The target was peptide deformylase from Candidatus Vidania fulgoroideae: MLLFFYLSSMKIFFPDKLLFKKSKKVKNYKKINNILRIMKKEIKNYKEYVAISSVQIGYLKRIFIVKNILNKKYYTFINPKILWKSKIKKYSYEGCISIPNFYNKILRNREILLETYCEKKIYHKFFFKNFFSFCVQHEIDHLNGKLINMV

The starting design was a 90-residue minibinder: MTMQEMLDRLKQGGLTNEEVKAIAKELLLKIIENVPDPEAKKIYDEFQDFLVDNFKPPGSPGPGIDIDAELYQLINAADLAFMDYEIKNQ

Modelled complex:
Amino acid sequence: MLLFFYLSSMKIFFPDKLLFKKSKKVKNYKKINNILRIMKKEIKNYKEYVAISSVQIGYLKRIFIVKNILNKKYYTFINPKILWKSKIKKYSYEGCISIPNFYNKILRNREILLETYCEKKIYHKFFFKNFFSFCVQHEIDHLNGKLINMV
Amino acid sequence: MTMQEMLDRLKQGGLTNEEVKAIAKELLLKIIENVPDPEAKKIYDEFQDFLVDNFKPPGSPGPGIDIDAELYQLINAADLAFMDYEIKNQ
Repeated sequence: MLLFFYLSSMKIFFPDKLLFKKSKKVKNYKKINNILRIMKKEIKNYKEYVAISSVQIGYLKRIFIVKNILNKKYYTFINPKILWKSKIKKYSYEGCISIPNFYNKILRNREILLETYCEKKIYHKFFFKNFFSFCVQHEIDHLNGKLINMV
Repeated sequence: MTMQEMLDRLKQGGLTNEEVKAIAKELLLKIIENVPDPEAKKIYDEFQDFLVDNFKPPGSPGPGIDIDAELYQLINAADLAFMDYEIKNQ
């Protein structure tokens, strides 16, 4: 039983229909620890990706995480919402864990203001520009059932 | 080289793609090392524009230098370093 879990991956791939569904808000922050553990496991060893949304492991909750390669920490974004987007846009060249070997050129807002909660249910607002703005927009698209091959 | 000198060198041009990548990685590491400093923030804000204008994923169509995984991870680490500082001061 335990060996079987070590050998399996929870990632789901295009065209799994869960990827096209809108994720639901987290209400009970005490019930998401297993989701976070699986998300961290699935992104830990990727060198090409910095972030993953919970829908990409089959959980329709509004969660994504970002990995910092230098300090090995994971940053959790729960119920993220873009409050403001710049009029200025830039092309972002993006890949996706759920669509291997696929890259797309996507027009993204250069800057965003994000509100979000961490796993301790602490509220934050962040201003992001360029690559991190594109990363956050990419992950929120996943939470809204949107993939980079649909734009 | 100072952070400003590295940024100025990148913007001057005339470097090979490998030289651009090497200086970009070194600059990101120095910015991260200096995260509370207003100079590091100012330089990083300008450097973010250079990065998005000059780099693209490997093998993708279009102009730009192929970003490697290490460079992308360091850009992400720099953004997270400033976010960490914001969290501590909120």

The site combined an aromatic surface (target Y75, F77, F126, F128, F131 and F132) with loops around target K47, L70 and K129. The binder met it mainly through helices 3 and 4. All structures and binding effects described here came from computation, not experiment. Each mutant was built on, and compared with, the best design so far, called the reference.

The first mutant combined L51F, Q73Y and D84M. Binder L51 had touched target F131, Q73 had hydrogen-bonded to the backbone of target K47 and Y49, and D84 had hydrogen-bonded to target Y75. Introduced together, the substitutions gave a predicted affinity that was severely compromised. The phenylalanine still met target F131, but the tyrosine lost the bond to target Y49, and the methionine lay against target Y75 without bonding. Lost polar contacts may have contributed, though no substitution could be blamed individually.

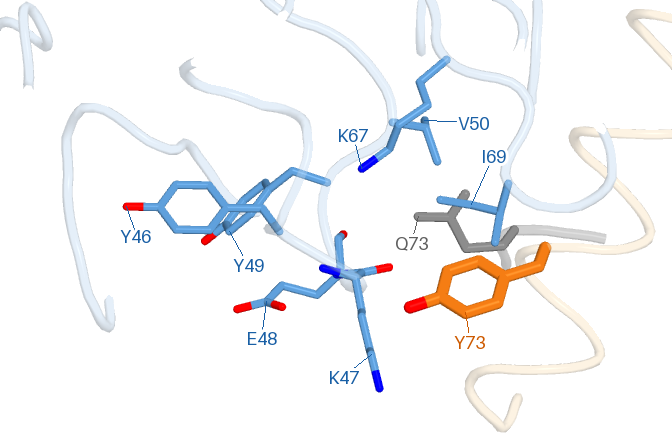
Q73Y near target K47, Y49 and I69, with the old side chain gray, the new one orange and target residues blue. Throughout, dashed lines are the polar contacts of just the one model drawn; the text goes by what most predictions agree on, which may be fewer bonds.

D53I replaced a helix 3 aspartate that formed a salt bridge with target K90. The computed verdict was probably no real difference in affinity. Isoleucine made no lasting contact with the target, so the bridge appeared dispensable, perhaps because water competes well for such charges. The reference was unchanged.

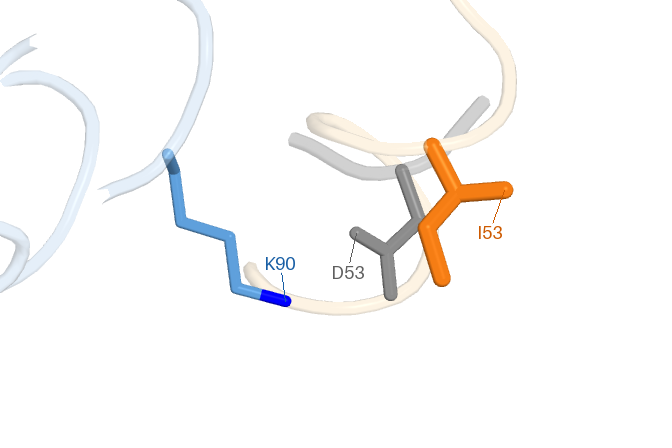
D53I beside target K90.

Q73R, L80A and E86P all fell in helix 4. Binder Q73 had bonded to the target's K47 loop, L80 had nestled among target V66, N68, Y75 and F132, and E86 had touched target F126. In the prediction, this mutant looked like a far worse binder than the reference. Arginine lost the loop bonds, alanine no longer reached target V66 or F132, and proline touched target H124 and F126. Reduced hydrophobic contact and a proline-strained helix were both plausible causes.

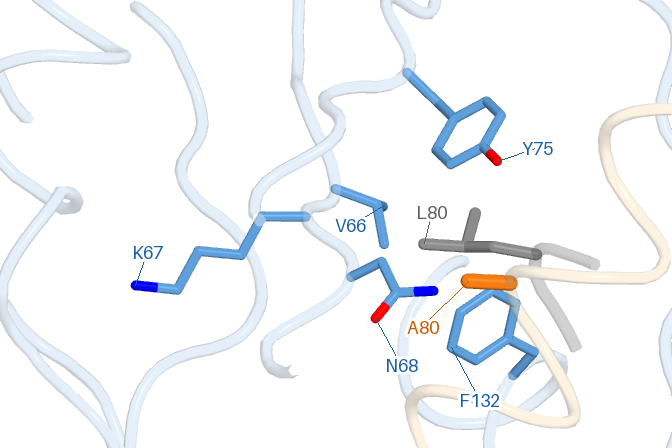
L80A among target V66, N68, Y75 and F132.

Q73K changed only the glutamine that bonded to the backbone of target K47 and Y49 and touched target I69. Introduced into the binder, it gave a modelled affinity that was conserved. Lysine gave up those bonds and lay along target I69 and L70, while binder Y72 and N76 found new bonds to the backbone of target E48 and I69, respectively. This rearrangement may have offset the loss. The substitution was not retained.

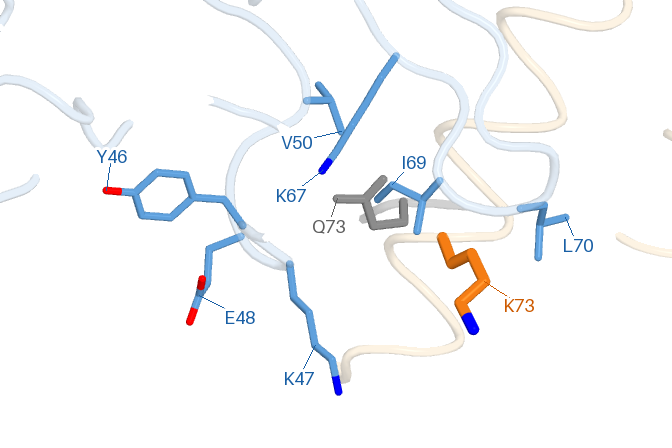
Q73K near target K47, I69 and L70.

M83Y altered a helix 4 methionine surrounded by target Y75, F77, F126 and F128. The calculation pointed to a probable gain in affinity. Tyrosine kept the same partners, and its ring may have suited their aromatic faces. Contacts also shifted farther away, as binder Q48 bonded to the backbone of target F131 and binder F55 met target Y93, so the benefit need not have been local. This mutant became the reference.

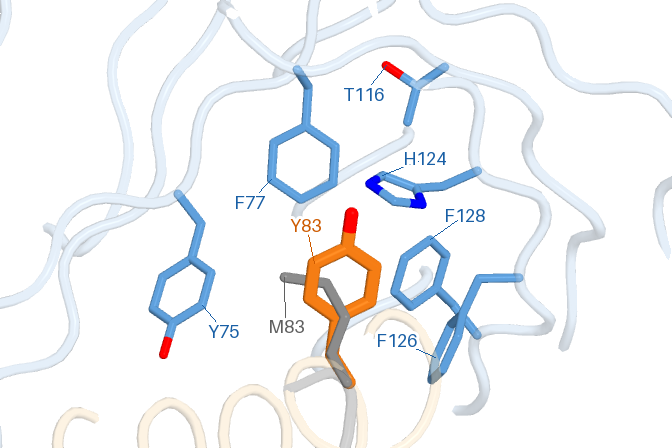
M83Y among target Y75, F77, F126 and F128.

L80A, now alone, shortened the leucine lying against target V66, N68, Y75 and F132. The mutant was predicted to be a much worse binder than the reference. Alanine still touched target N68 and Y75 but fell short of V66 and F132, probably leaving a hydrophobic hollow unfilled. This substitution could therefore have accounted for much of the earlier result with Q73R and E86P.

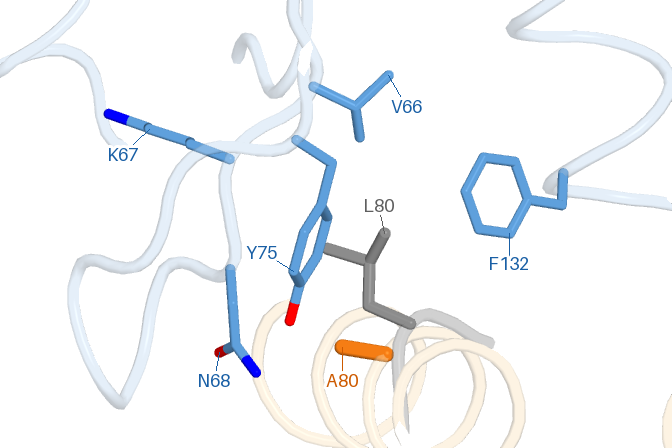
L80A with target V66, N68, Y75 and F132.

D49Y, V52N and D84E came next. In the reference, binder D49 formed a salt bridge with target K129 and a hydrogen bond with N130, and binder V52 touched target K90, N130 and F131. Binder D84 paired with target K73 and rested against Y75. Together, the substitutions gave a computed affinity that was badly compromised. Tyrosine traded the bridge for contacts with target R110 and E111, asparagine touched only target F134, and glutamate kept its predecessor's partners. The helix 3 changes seemed likelier culprits, since they removed a charge pair and put a polar group on a partly hydrophobic patch, but neither was isolated.

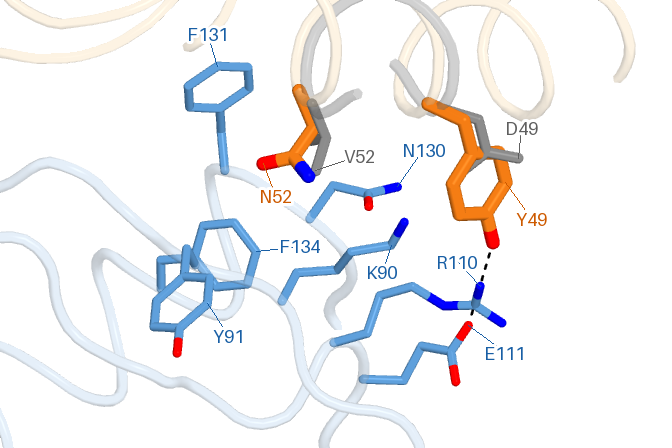
V52N and D49Y near target R110, E111, N130, F131 and F134.

Another mutant combined E33D, F55E and Y83M. Binder E33, in helix 2, had no persistent target contact, the loop residue F55 touched target Y93, and Y83 sat in the target's aromatic cluster. The modelled result was probably a gain in affinity. Aspartate stayed clear of the target, glutamate still touched target Y93, and the restored methionine kept the tyrosine's partners. Binder D84 and Q90 gained hydrogen bonds to target Y75 and H124, respectively. The substituted residues' own contacts did not explain the improvement. This mutant became the reference, with methionine back at position 83.

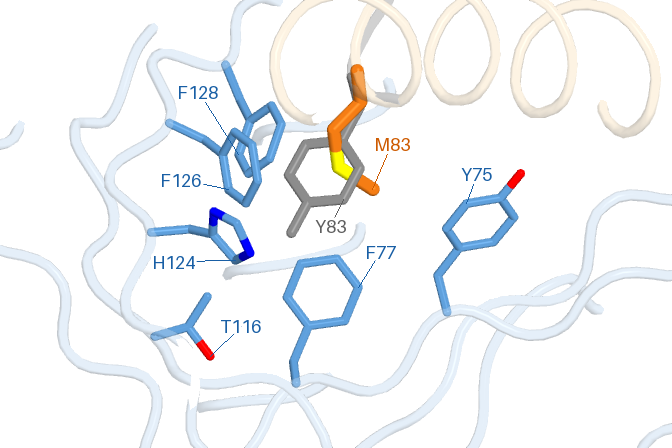
Y83M among target Y75, F77, F126 and F128.

L51I, K56R and Q73D were introduced together. Binder L51 had rested against target F131, K56 had grazed target Y93, and Q73 had bonded to the backbone of target K47 and Y49. By prediction, the mutant looked like a worse binder than the reference. Isoleucine and arginine kept the old contacts, while aspartate retained only target I69. Lysine had shed the same bonds without apparent cost, so any penalty at position 73 more likely reflected aspartate's short reach or negative charge. The other substitutions could also have contributed.

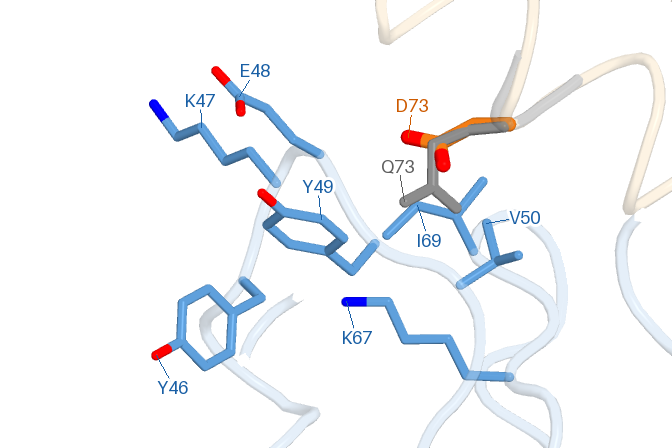
Q73D near target K47, E48, Y49 and I69.

L29V shortened a helix 2 leucine that only brushed target L70. It gave a predicted affinity that was conserved. Valine made no sustained contact with the target, suggesting that so marginal a touch had contributed little. The reference stood.

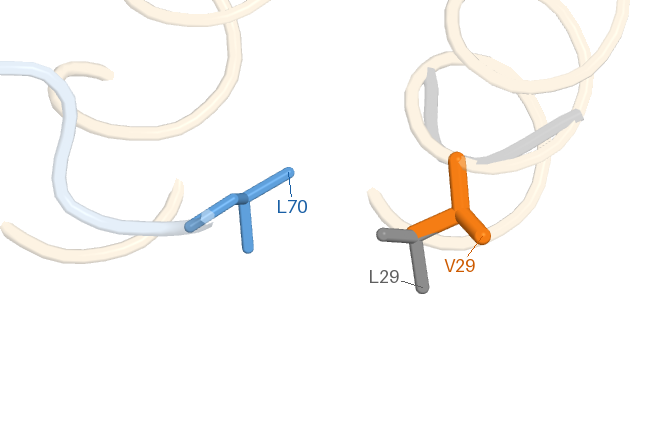
L29V near target L70.

I32Y, also in helix 2, replaced an isoleucine lying against target L70. The computed reading was probably no real difference in affinity. Tyrosine kept that contact and added none, as might be expected at an interface edge with room for a larger side chain. It was not carried forward.

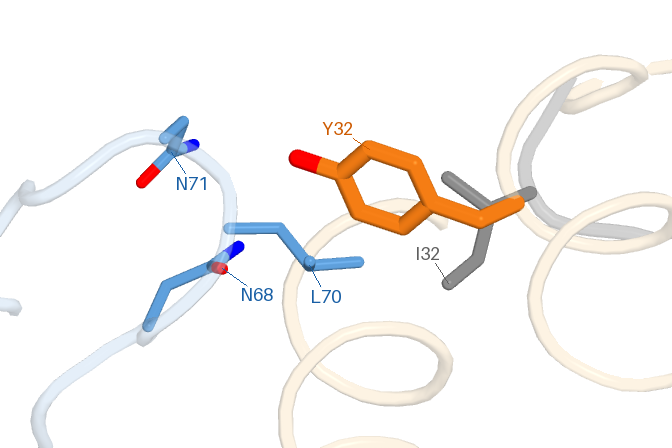
I32Y near target N68, L70 and N71.

V52L, I75V and N76G spanned helices 3 and 4. Binder V52 had touched target K90, N130, F131 and F134, and I75 had met target F131. Binder N76 had rested on target V50 and bonded to the backbone of K67. As modelled, this mutant looked like a worse binder than the reference. Leucine lost target K90, valine kept target F131, and glycine merely skimmed target F132. The bridge from binder D49 to target K129 also disappeared. Glycine removes a side chain and tends to loosen a helix, making it a plausible but unproven cause.

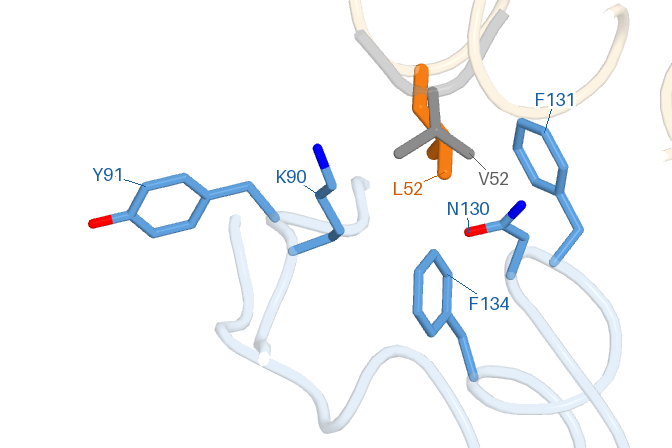
V52L among target K90, N130, F131 and F134.

Q73D, L80F and D84E altered successive parts of helix 4. Binder Q73 had bonded to the target's K47 loop, L80 had filled the space by target V66 and F132, and D84 had hydrogen-bonded to target Y75. In combination, they gave an expected affinity that was heavily compromised. Aspartate again lost the loop bonds, phenylalanine reached target K67 and Y74 but left F132, and glutamate exchanged target Y75 for a salt bridge with target K73. Binder M83 also lost target F77. The bulky ring may have shifted the helix, although its effect was not separated from the others.

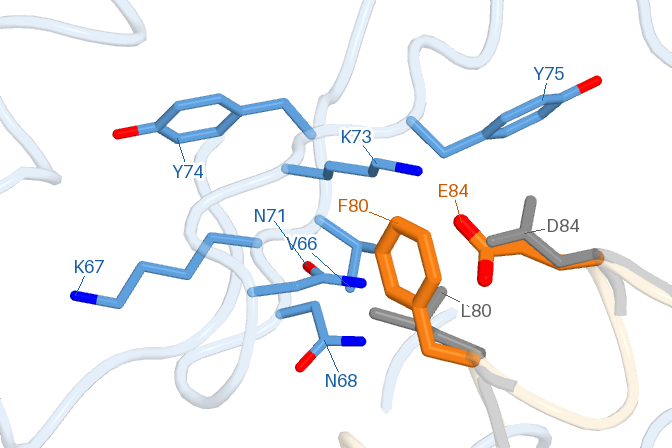
L80F and D84E near target V66, K67, K73, Y74 and Y75.

V52I, A69L and M83S formed another mutant. Binder V52 had lain against target K90, N130, F131 and F134, A69 had touched target E48, and M83 had occupied the target's aromatic cluster. The prediction was probably a large loss in affinity. Isoleucine kept valine's partners and leucine added target K47, but serine retained only target F126. Binder L80 also lost target V66. A small polar residue would fill the cluster poorly, unlike methionine or tyrosine, so M83S was the leading suspect, though it was never tested alone.

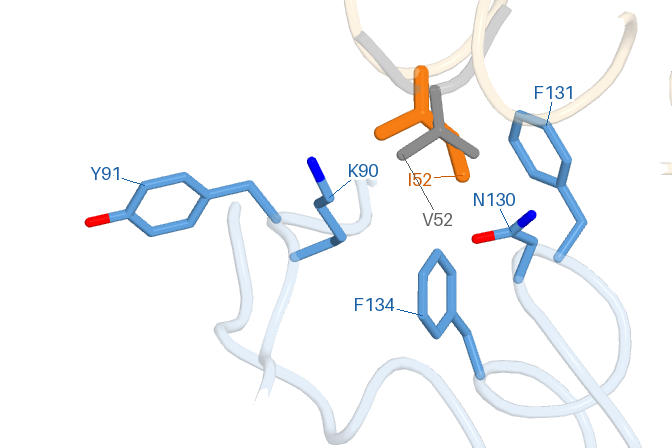
V52I among target K90, N130, F131 and F134.

N76T replaced the helix 4 asparagine that touched target V50 and bonded to the backbone of K67. In the model, the mutant looked like neither a better nor a worse binder than the reference. Threonine lost the bond but kept target V50 and added F132. Its methyl group may have supplied compensating nonpolar contact, which glycine could not. The reference was kept.

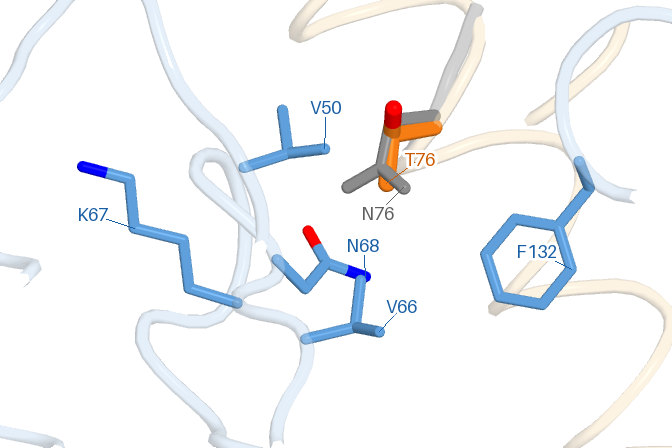
N76T near target V50, K67 and F132.

Q48T changed a helix 3 glutamine that lay against target N130 and F131 and bonded to the latter's backbone. Introduced into the binder, it gave a computed affinity that was conserved. Threonine touched the same residues and bonded to target N130 instead, apparently an even exchange. It was not adopted.

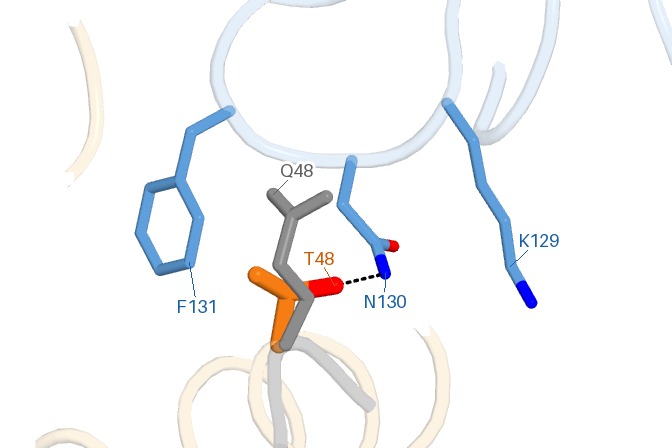
Q48T near target K129, N130 and F131.

The best design overall was therefore the reference produced by E33D, F55E and Y83M: MTMQEMLDRLKQGGLTNEEVKAIAKELLLKIIDNVPDPEAKKIYDEFQDFLVDNEKPPGSPGPGIDIDAELYQLINAADLAFMDYEIKNQ

Its interface was modelled with confidence, and it was predicted to bind far better than the starting design. Because position 83 had returned to methionine, only E33D and F55E distinguished the two, and their separate contributions remained unknown.

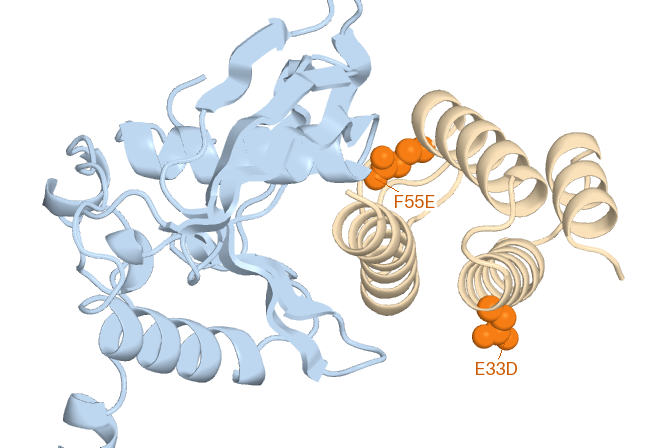
The final complex, with the target pale blue, the binder pale orange and side chains that differ from the start as orange spheres.

The predictions favored an interface anchored by helix 4, with leucine at binder position 80 against target V66 and F132, and methionine or tyrosine at 83 among target Y75, F77, F126 and F128. They also favored the acidic pair D33 and E55. Less certainly, they supported keeping binder D49 near target K129, a small hydrophobic residue at 52 near target F131 and F134, and D84 beside target Y75. Binder positions 29, 32, 48, 53, 73 and 76 each tolerated a substitution, even where a hydrogen bond or salt bridge was lost. The clearest thing to avoid was alanine at 80. Phenylalanine at 80, serine at 83, asparagine at 52, aspartate at 73, and glycine or proline within helix 4 appeared only in combinations predicted to bind worse, and so also warranted caution.